Engineer: The target is a tetratricopeptide repeat protein from Leptospira.

Target sequence: MRKYILLIFLLTTNINSDSLKNREIYTSECSKRNMISCYNLGHMFLYGIDGEKDLINAQKYFTLACNSNIEDACFGLTQMSKDGLGPENDLYKYTDYLSKLCQKGDSNNCGKLGNIFYNGNLVPKDLSKAHEYFKKSCNGGNDLGCAKVKVIQIEINNQQ

Starting binder: MTKEERRQILKKIFRKYAFKLQEIDDNSGGKSKKEVKKAKEEVDKAAKKEIKKAFEEFKKEDQ

The predicted pose of the binder on its target:
Amino acid sequence: MRKYILLIFLLTTNINSDSLKNREIYTSECSKRNMISCYNLGHMFLYGIDGEKDLINAQKYFTLACNSNIEDACFGLTQMSKDGLGPENDLYKYTDYLSKLCQKGDSNNCGKLGNIFYNGNLVPKDLSKAHEYFKKSCNGGNDLGCAKVKVIQIEINNQQ
Amino acid sequence: MTKEERRQILKKIFRKYAFKLQEIDDNSGGKSKKEVKKAKEEVDKAAKKEIKKAFEEFKKEDQ
Repeated sequence: MRKYILLIFLLTTNINSDSLKNREIYTSECSKRNMISCYNLGHMFLYGIDGEKDLINAQKYFTLACNSNIEDACFGLTQMSKDGLGPENDLYKYTDYLSKLCQKGDSNNCGKLGNIFYNGNLVPKDLSKAHEYFKKSCNGGNDLGCAKVKVIQIEINNQQ
Repeated sequence: MTKEERRQILKKIFRKYAFKLQEIDDNSGGKSKKEVKKAKEEVDKAAKKEIKKAFEEFKKEDQ
């Protein structure tokens, strides 16, 4: 019995020397509320790192991290949705995160939100929303937001 | 390397390849859906390679 246990141990250590499964480590850390580890695990499932690609689990673990205010996990959900790899409702996860911070008075995140709707790269372009969020950024003391309000008002006026 | 620094490394890689995917969409005028899909698959391969390398470096530090 001891010989079989030792032999199994040697075989597993030889097999796993370069292929140690980090997913089990990050899964354990994530279950203990290390939300950066949930975010890391999301990437591992998204790209098939140290295991099979699994978009359902990638979305699950990014969601756990996003709900715990890991900004980059919210971005991950939005990007997956944009790429057709996750639920359509996740498209706005990143802008919803930034909107929550903007509503609390963070004028820089209001400015980020304005840029996102102005550029239309992550979500559909929306000049009315961009103008609204740049006004909030400006009113919160962000001078770049104030400059953007003027530029966008001119652009809106020229389209009418 | 701290957990926050590792997060920043993954963020930078992921956002770089998100930008490359957007460039393909922006330049897709006159291209077939097959051509766009193939270009995006090449970007995804490069992203996987760079992400895998990052996790290998994290693993070395943990040893």

Analyst: All structures and binding outcomes here are computed predictions, not measurements.

Engineer: Do the binder swaps R7G, F14N and F55Y cost us any binding?

Analyst: Yes, predicted binding falls sharply, so we keep the starting design. There, R7 forms a salt bridge with target D72, F14 nestles among target H43, L46, Y47 and F75, and F55 lies against target Y26, M44 and I49. The variant has no reliable pose, but stripping the large R7 and F14 side chains from helix 1 plausibly removes much of its grip.

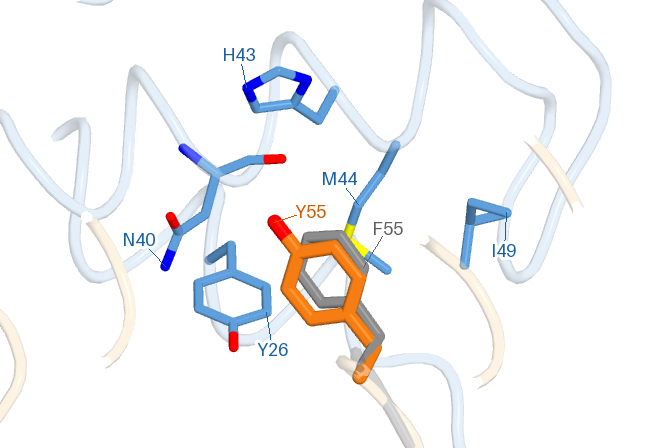
F55Y overlaid on the earlier pose, with the old side chain gray, the new one orange, and target Y26, N40, H43, M44 and I49 blue. Throughout, dashed lines are the polar contacts of just the one model drawn; the description keeps to bonds found in a majority of the models.

Engineer: Is the R6E, A47T, K52D design a poorer binder than the running best?

Analyst: No, it is predicted to bind better, and all three swaps carry forward. R6 only grazes target Y26, whereas E6 hydrogen-bonds to target Y26 and N40. On helix 2, T47 still meets target Y47, and D52 still meets target I49, though near the like-charged D50. Binder Y17 also gains a hydrogen bond to target D83. The new bonds may help, but no swap is isolated.

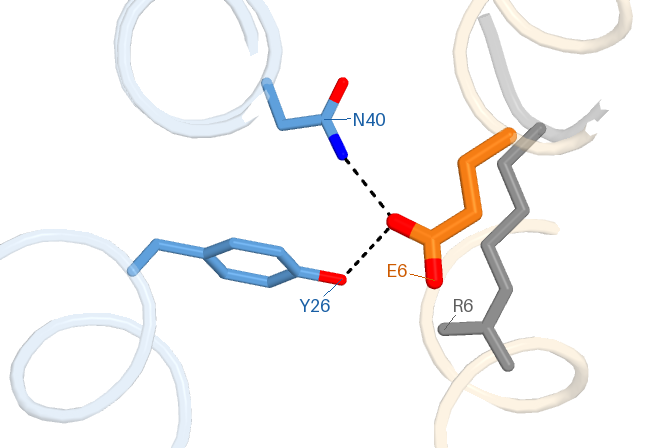
R6E beside target Y26 and N40.

Engineer: For E4Q, E6I and I51V, which way does binding move?

Analyst: Steeply downward in the prediction, with no dependable pose. Isoleucine cannot make E6's hydrogen bonds, and valine offers target Y47 and I49 less surface than I51. Either might matter, while E4 only brushes target I36.

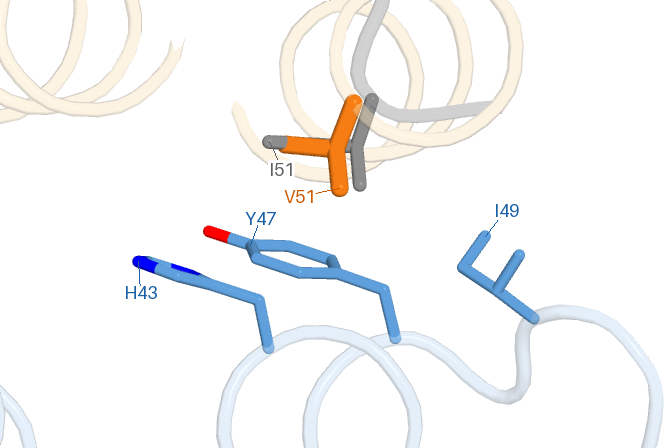
I51V overlaid on the earlier pose, with target H43, Y47 and I49.

Engineer: Would E4L, K48I and F58M leave binding unaffected?

Analyst: No, modelled binding drops greatly. K48 rests on target Y47 and hydrogen-bonds to its backbone, which an isoleucine side chain cannot do. E4 and F58 hardly reach the target, making K48I a suspect, but there is no trustworthy pose to inspect.

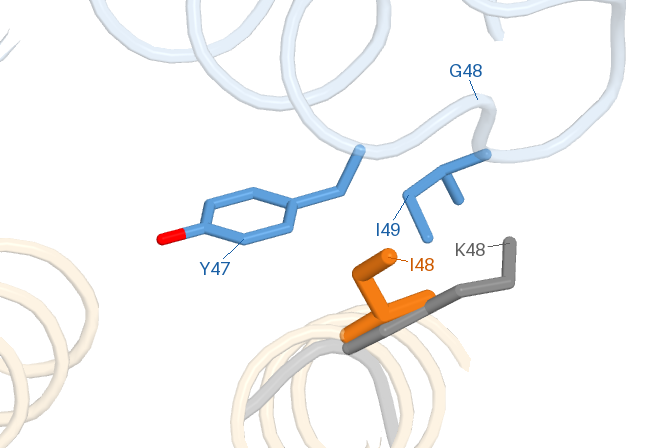
K48I overlaid on the earlier pose, with target Y47, G48 and I49.

Engineer: Do E6Q, D44E and D52E cost us anything?

Analyst: No, predicted binding holds, and the running best stays. Q6 keeps both hydrogen bonds to target Y26 and N40, suggesting they need no charge. The longer E44 reaches target K53 for a salt bridge, and E52 avoids the close approach to target D50, yet there is no net gain.

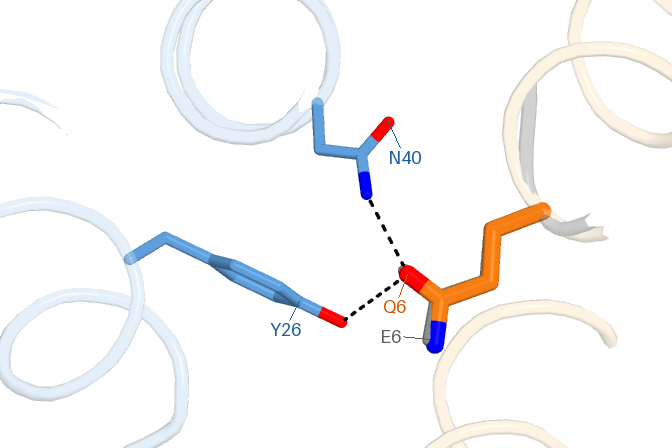
E6Q beside target Y26 and N40.

Engineer: Is the R7Y, Y17E, L21Y design a poorer binder?

Analyst: Yes, it is predicted to be far poorer, and its placement is uncertain. Tyrosine cannot replace R7's salt bridge to target D72, and E17 would put an acid where Y17 bonds to the target's acidic D83. Both seem poor charge matches. L21 has little contact to lose.

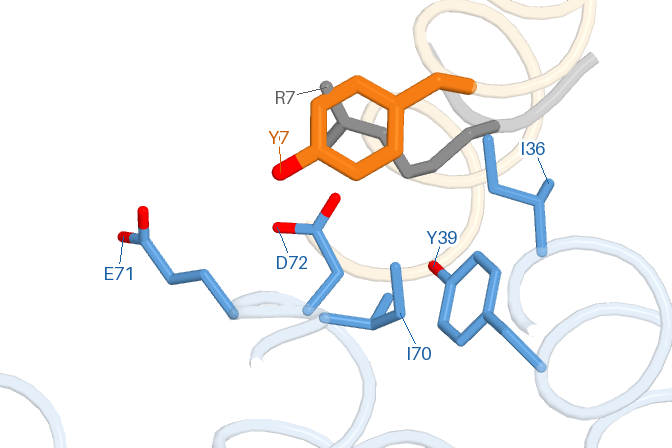
R7Y overlaid on the earlier pose, with target I36, Y39 and D72.

Engineer: Which direction does binding take with E6R, F14H and T47A?

Analyst: Computed binding goes far down, without a convincing pose. Two swaps restore starting residues, giving up E6's hydrogen-bonding group and trimming the side chain against target Y47. The third puts a smaller, more polar ring in F14's pocket. Their shares of the loss cannot be separated.

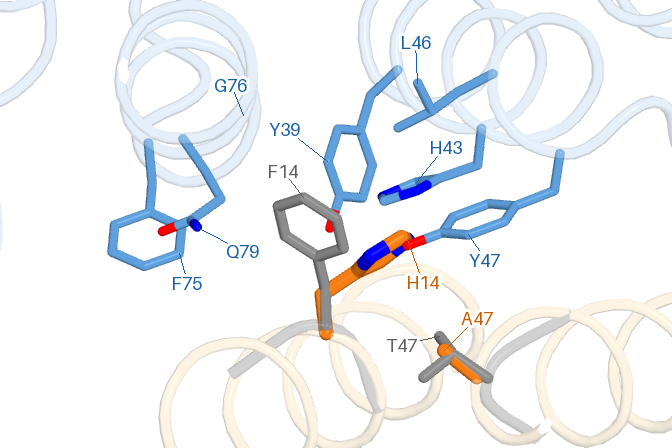
F14H and T47A overlaid on the earlier pose, with target H43, L46, Y47, F75 and Q79.

Engineer: Is it true that E6R, Y17I and F55R leave binding unaffected?

Analyst: No, expected binding drops steeply, and no clear pose emerges. The hydrogen-bonding groups of E6 and Y17 are gone, and R55 would bring a charge against the target's greasy M44 and I49, where shedding its water is probably costly.

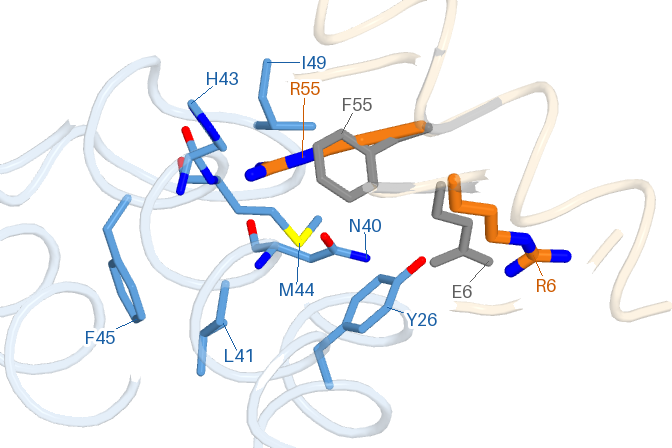
F55R and E6R overlaid on the earlier pose, with target Y26, N40, M44 and I49.

Engineer: Do we lose binding with R7F, Y17R and F55L?

Analyst: Yes, the predicted loss is large. F7 still lies against target I36 and Y39 but forfeits the salt bridge to D72, and binder E6 loses its bond to target Y26. L55 keeps F55's neighbours, while R17 gains a salt bridge with target D83 and a hydrogen bond to target Y47. These mixed changes don't explain so large a fall.

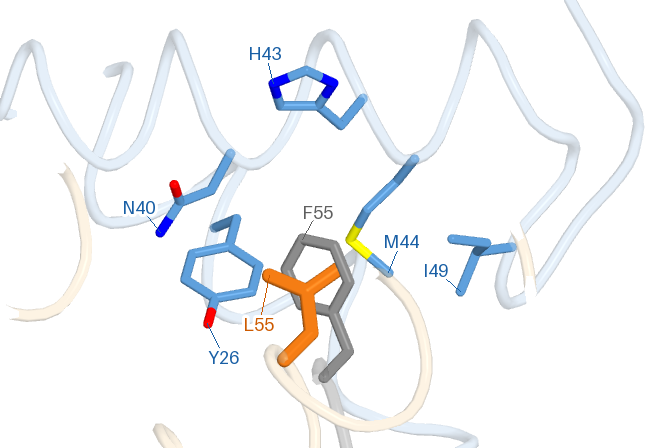
F55L among target Y26, N40, H43, M44 and I49.

Engineer: Does the Y17F, A18I, I51V design bind less well than the running best?

Analyst: Yes, far less well, as modelled. Lacking a hydroxyl, F17 loses the hydrogen bond to target D83, and binder Q22 loses its bond to target K82. V51 keeps its partners, and I18 still meets target F75 and Q79, though its bulk may fit less comfortably than alanine.

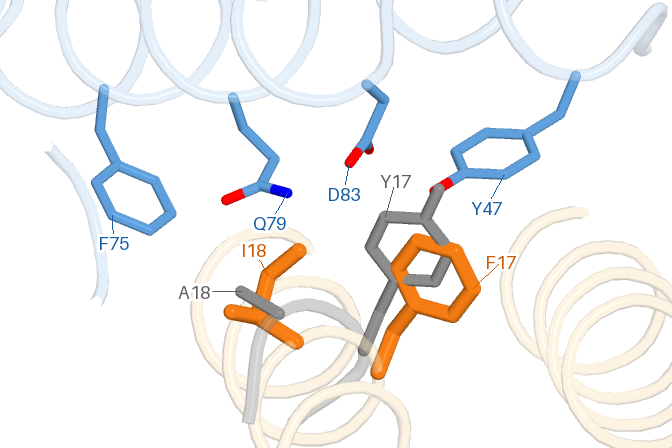
A18I and Y17F with target Y47, F75, Q79 and D83.

Engineer: For T47S, K48H and F58L, what is the direction of any change?

Analyst: Sharply downward for predicted binding. Binder T47 and K48 both lean on target Y47, so shortening them together may loosen the hold on that ring, while F58 is peripheral. The pose is too uncertain to confirm this.

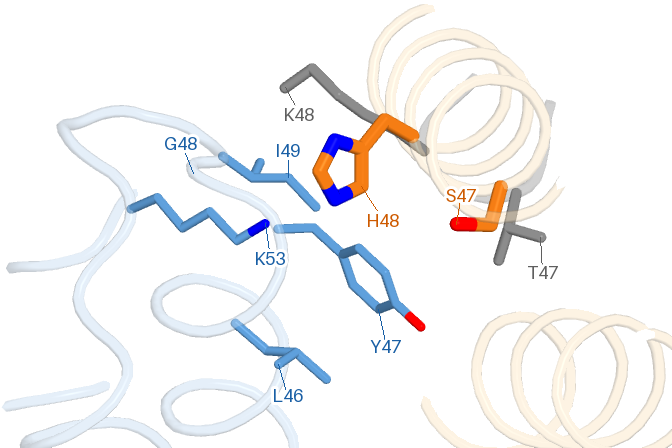
K48H and T47S with target L46, Y47, G48, I49 and K53.

Engineer: Would Q8K, D44E and I51M leave binding as it is?

Analyst: No, predicted binding rises, and this becomes the running best. The long, flexible M51 keeps target Y47 and I49 and also reaches H43. E44 pairs with target K53, binder D52 eases away from target I49 and the like-charged D50, and K8 makes no lasting contact. D44E appears earlier in a design with no gain, which points toward methionine without proving it.

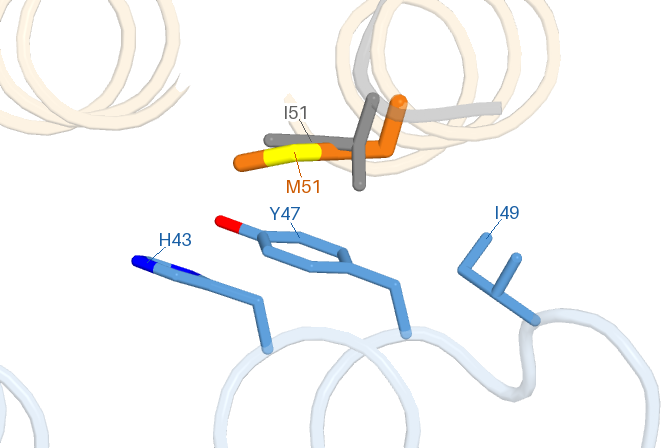
I51M beside target H43, Y47 and I49.

Engineer: Is there a binding cost to K11R, F14H and I24V?

Analyst: No, computed binding holds, though the swaps are not kept. H14 retains only target H43 and F75 from F14's pocket, while R11 adds a salt bridge to target D72 that may compensate, despite nearby target K112. V24 is off the interface. Histidine at 14 is thus tolerable in some company.

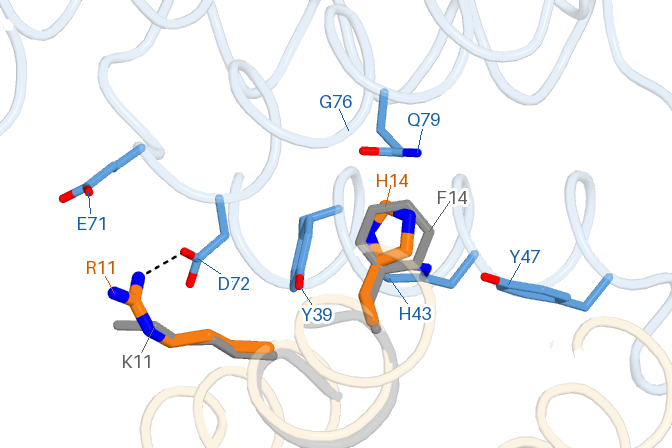
F14H and K11R with target Y39, H43, Y47, D72 and Q79.

Engineer: Is the E6R, K11R, M51V design a poorer binder?

Analyst: No, it is predicted to be equivalent, so the running best stands. R6 loses E6's hydrogen bonds, and V51 touches only target I49. However, the binder shifts, with R11 forming a salt bridge to target D72 and R7 one to target E29. That may offset the losses, so neither E6 nor M51 looks indispensable.

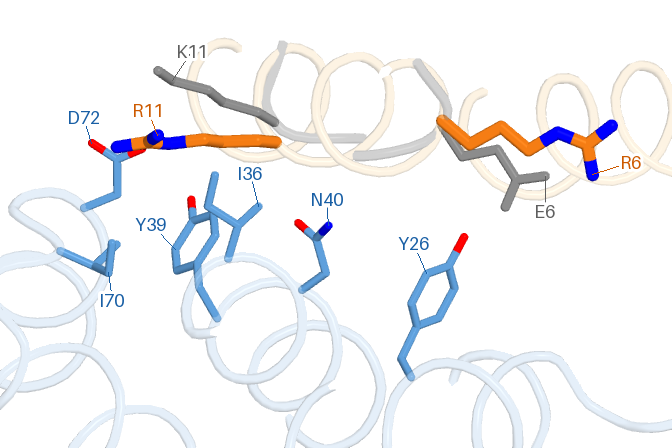
K11R and E6R with target Y26, I36, Y39, N40 and D72, the old binder overlaid on the new pose.

Engineer: Which way does binding go with K3P, E6R and T47A?

Analyst: Downward: modelled binding deteriorates. P3 cannot keep K3's salt bridge to target E29, and R6 bonds to target Y26 but not N40. A47 still meets target Y47, but binder Y17 and E44 lose their links to target D83 and K53. New contacts, including a bridge from K11 to target D72, apparently fall short of compensating.

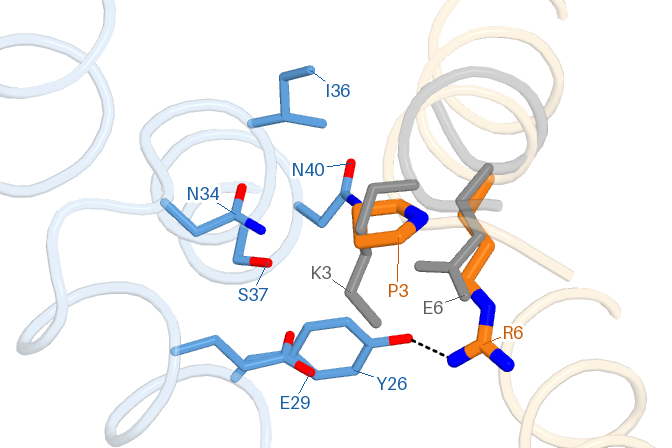
K3P and E6R with target Y26, E29, I36 and N40.

Engineer: Is binding unaffected by K3E, R15H and K59Y?

Analyst: No, it is predicted to drop heavily, with no settled pose. E3 would face target E29 with a like charge, and the mostly neutral H15 is unlikely to replace R15's salt bridge to target D72. K59 only skims the target, so I suspect those lost charge pairs.

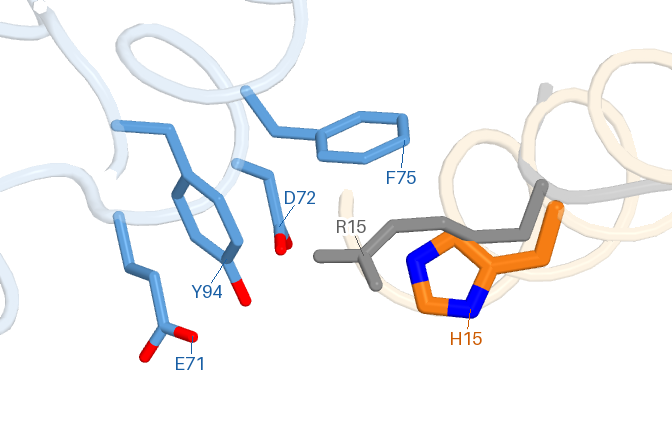
R15H overlaid on the earlier pose, with target E71, D72, F75 and Y94.

Engineer: Do K11A, D52E and E56A cost any binding?

Analyst: No, expected binding holds, and the running best is unchanged. A11 still touches target D72 and bonds through its backbone to target Y39, so lysine seems optional there. E52 rests on target I49, and A56 removes a like charge near target D50, without overall benefit.

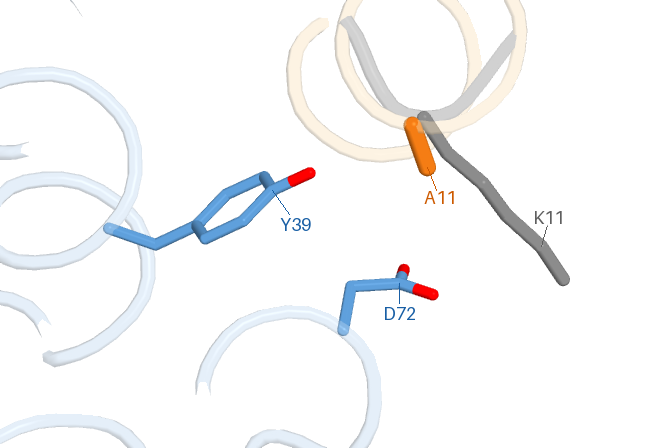
K11A beside target Y39 and D72.

Engineer: Is the E44D, F55H, K59D design poorer than the running best?

Analyst: Yes, much poorer in the prediction. D44 keeps the salt bridge to target K53, and position 59 stays marginal. H55 holds target M44 and I49 but loses Y26, N40 and H43, making the smaller, more polar ring the likeliest cause.

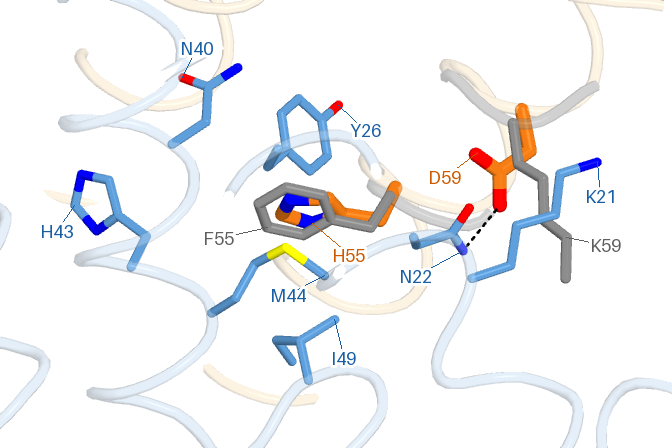
F55H and K59D with target N22, Y26, N40, H43, M44 and I49.

Engineer: Which design is best overall?

Analyst: The one carrying R6E, Q8K, D44E, A47T, I51M and K52D. It has a confidently modelled interface and is predicted to bind better than the start.

Final binder: MTKEEERKILKKIFRKYAFKLQEIDDNSGGKSKKEVKKAKEEVEKATKKEMDKAFEEFKKEDQ

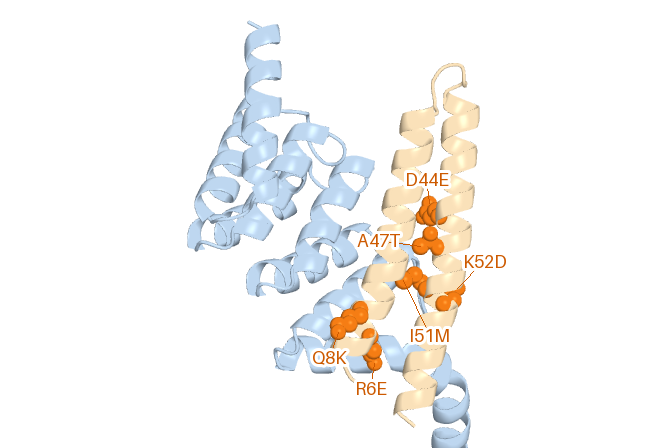
The whole final complex, with the target pale blue, the binder pale orange and side chains that differ from the start as orange spheres.

Engineer: What does this target want from a binder?

Analyst: The predictions favor a hydrophobic centre: F14 among target H43, L46, Y47 and F75, M51 across target H43, Y47 and I49, and F55 against target Y26, M44 and I49. A small A18 sits by target F75, while T47 and K48 flank target Y47.

Around that centre, they favor matched polar partners: K3 for target E29, R7 and R15 for target D72, and an acid at 44 for target K53. Glutamate or glutamine at 6 suits target Y26 and N40, and Y17's hydroxyl suits target D83. Binder positions 11, 24, 52 and 56 appear more forgiving.

Because the swaps come in groups, each preference is an inference. Still, the predictions argue against removing the positive charges at 3, 7 and 15, replacing Y17, K48 or F55, or giving up an aromatic ring at 14.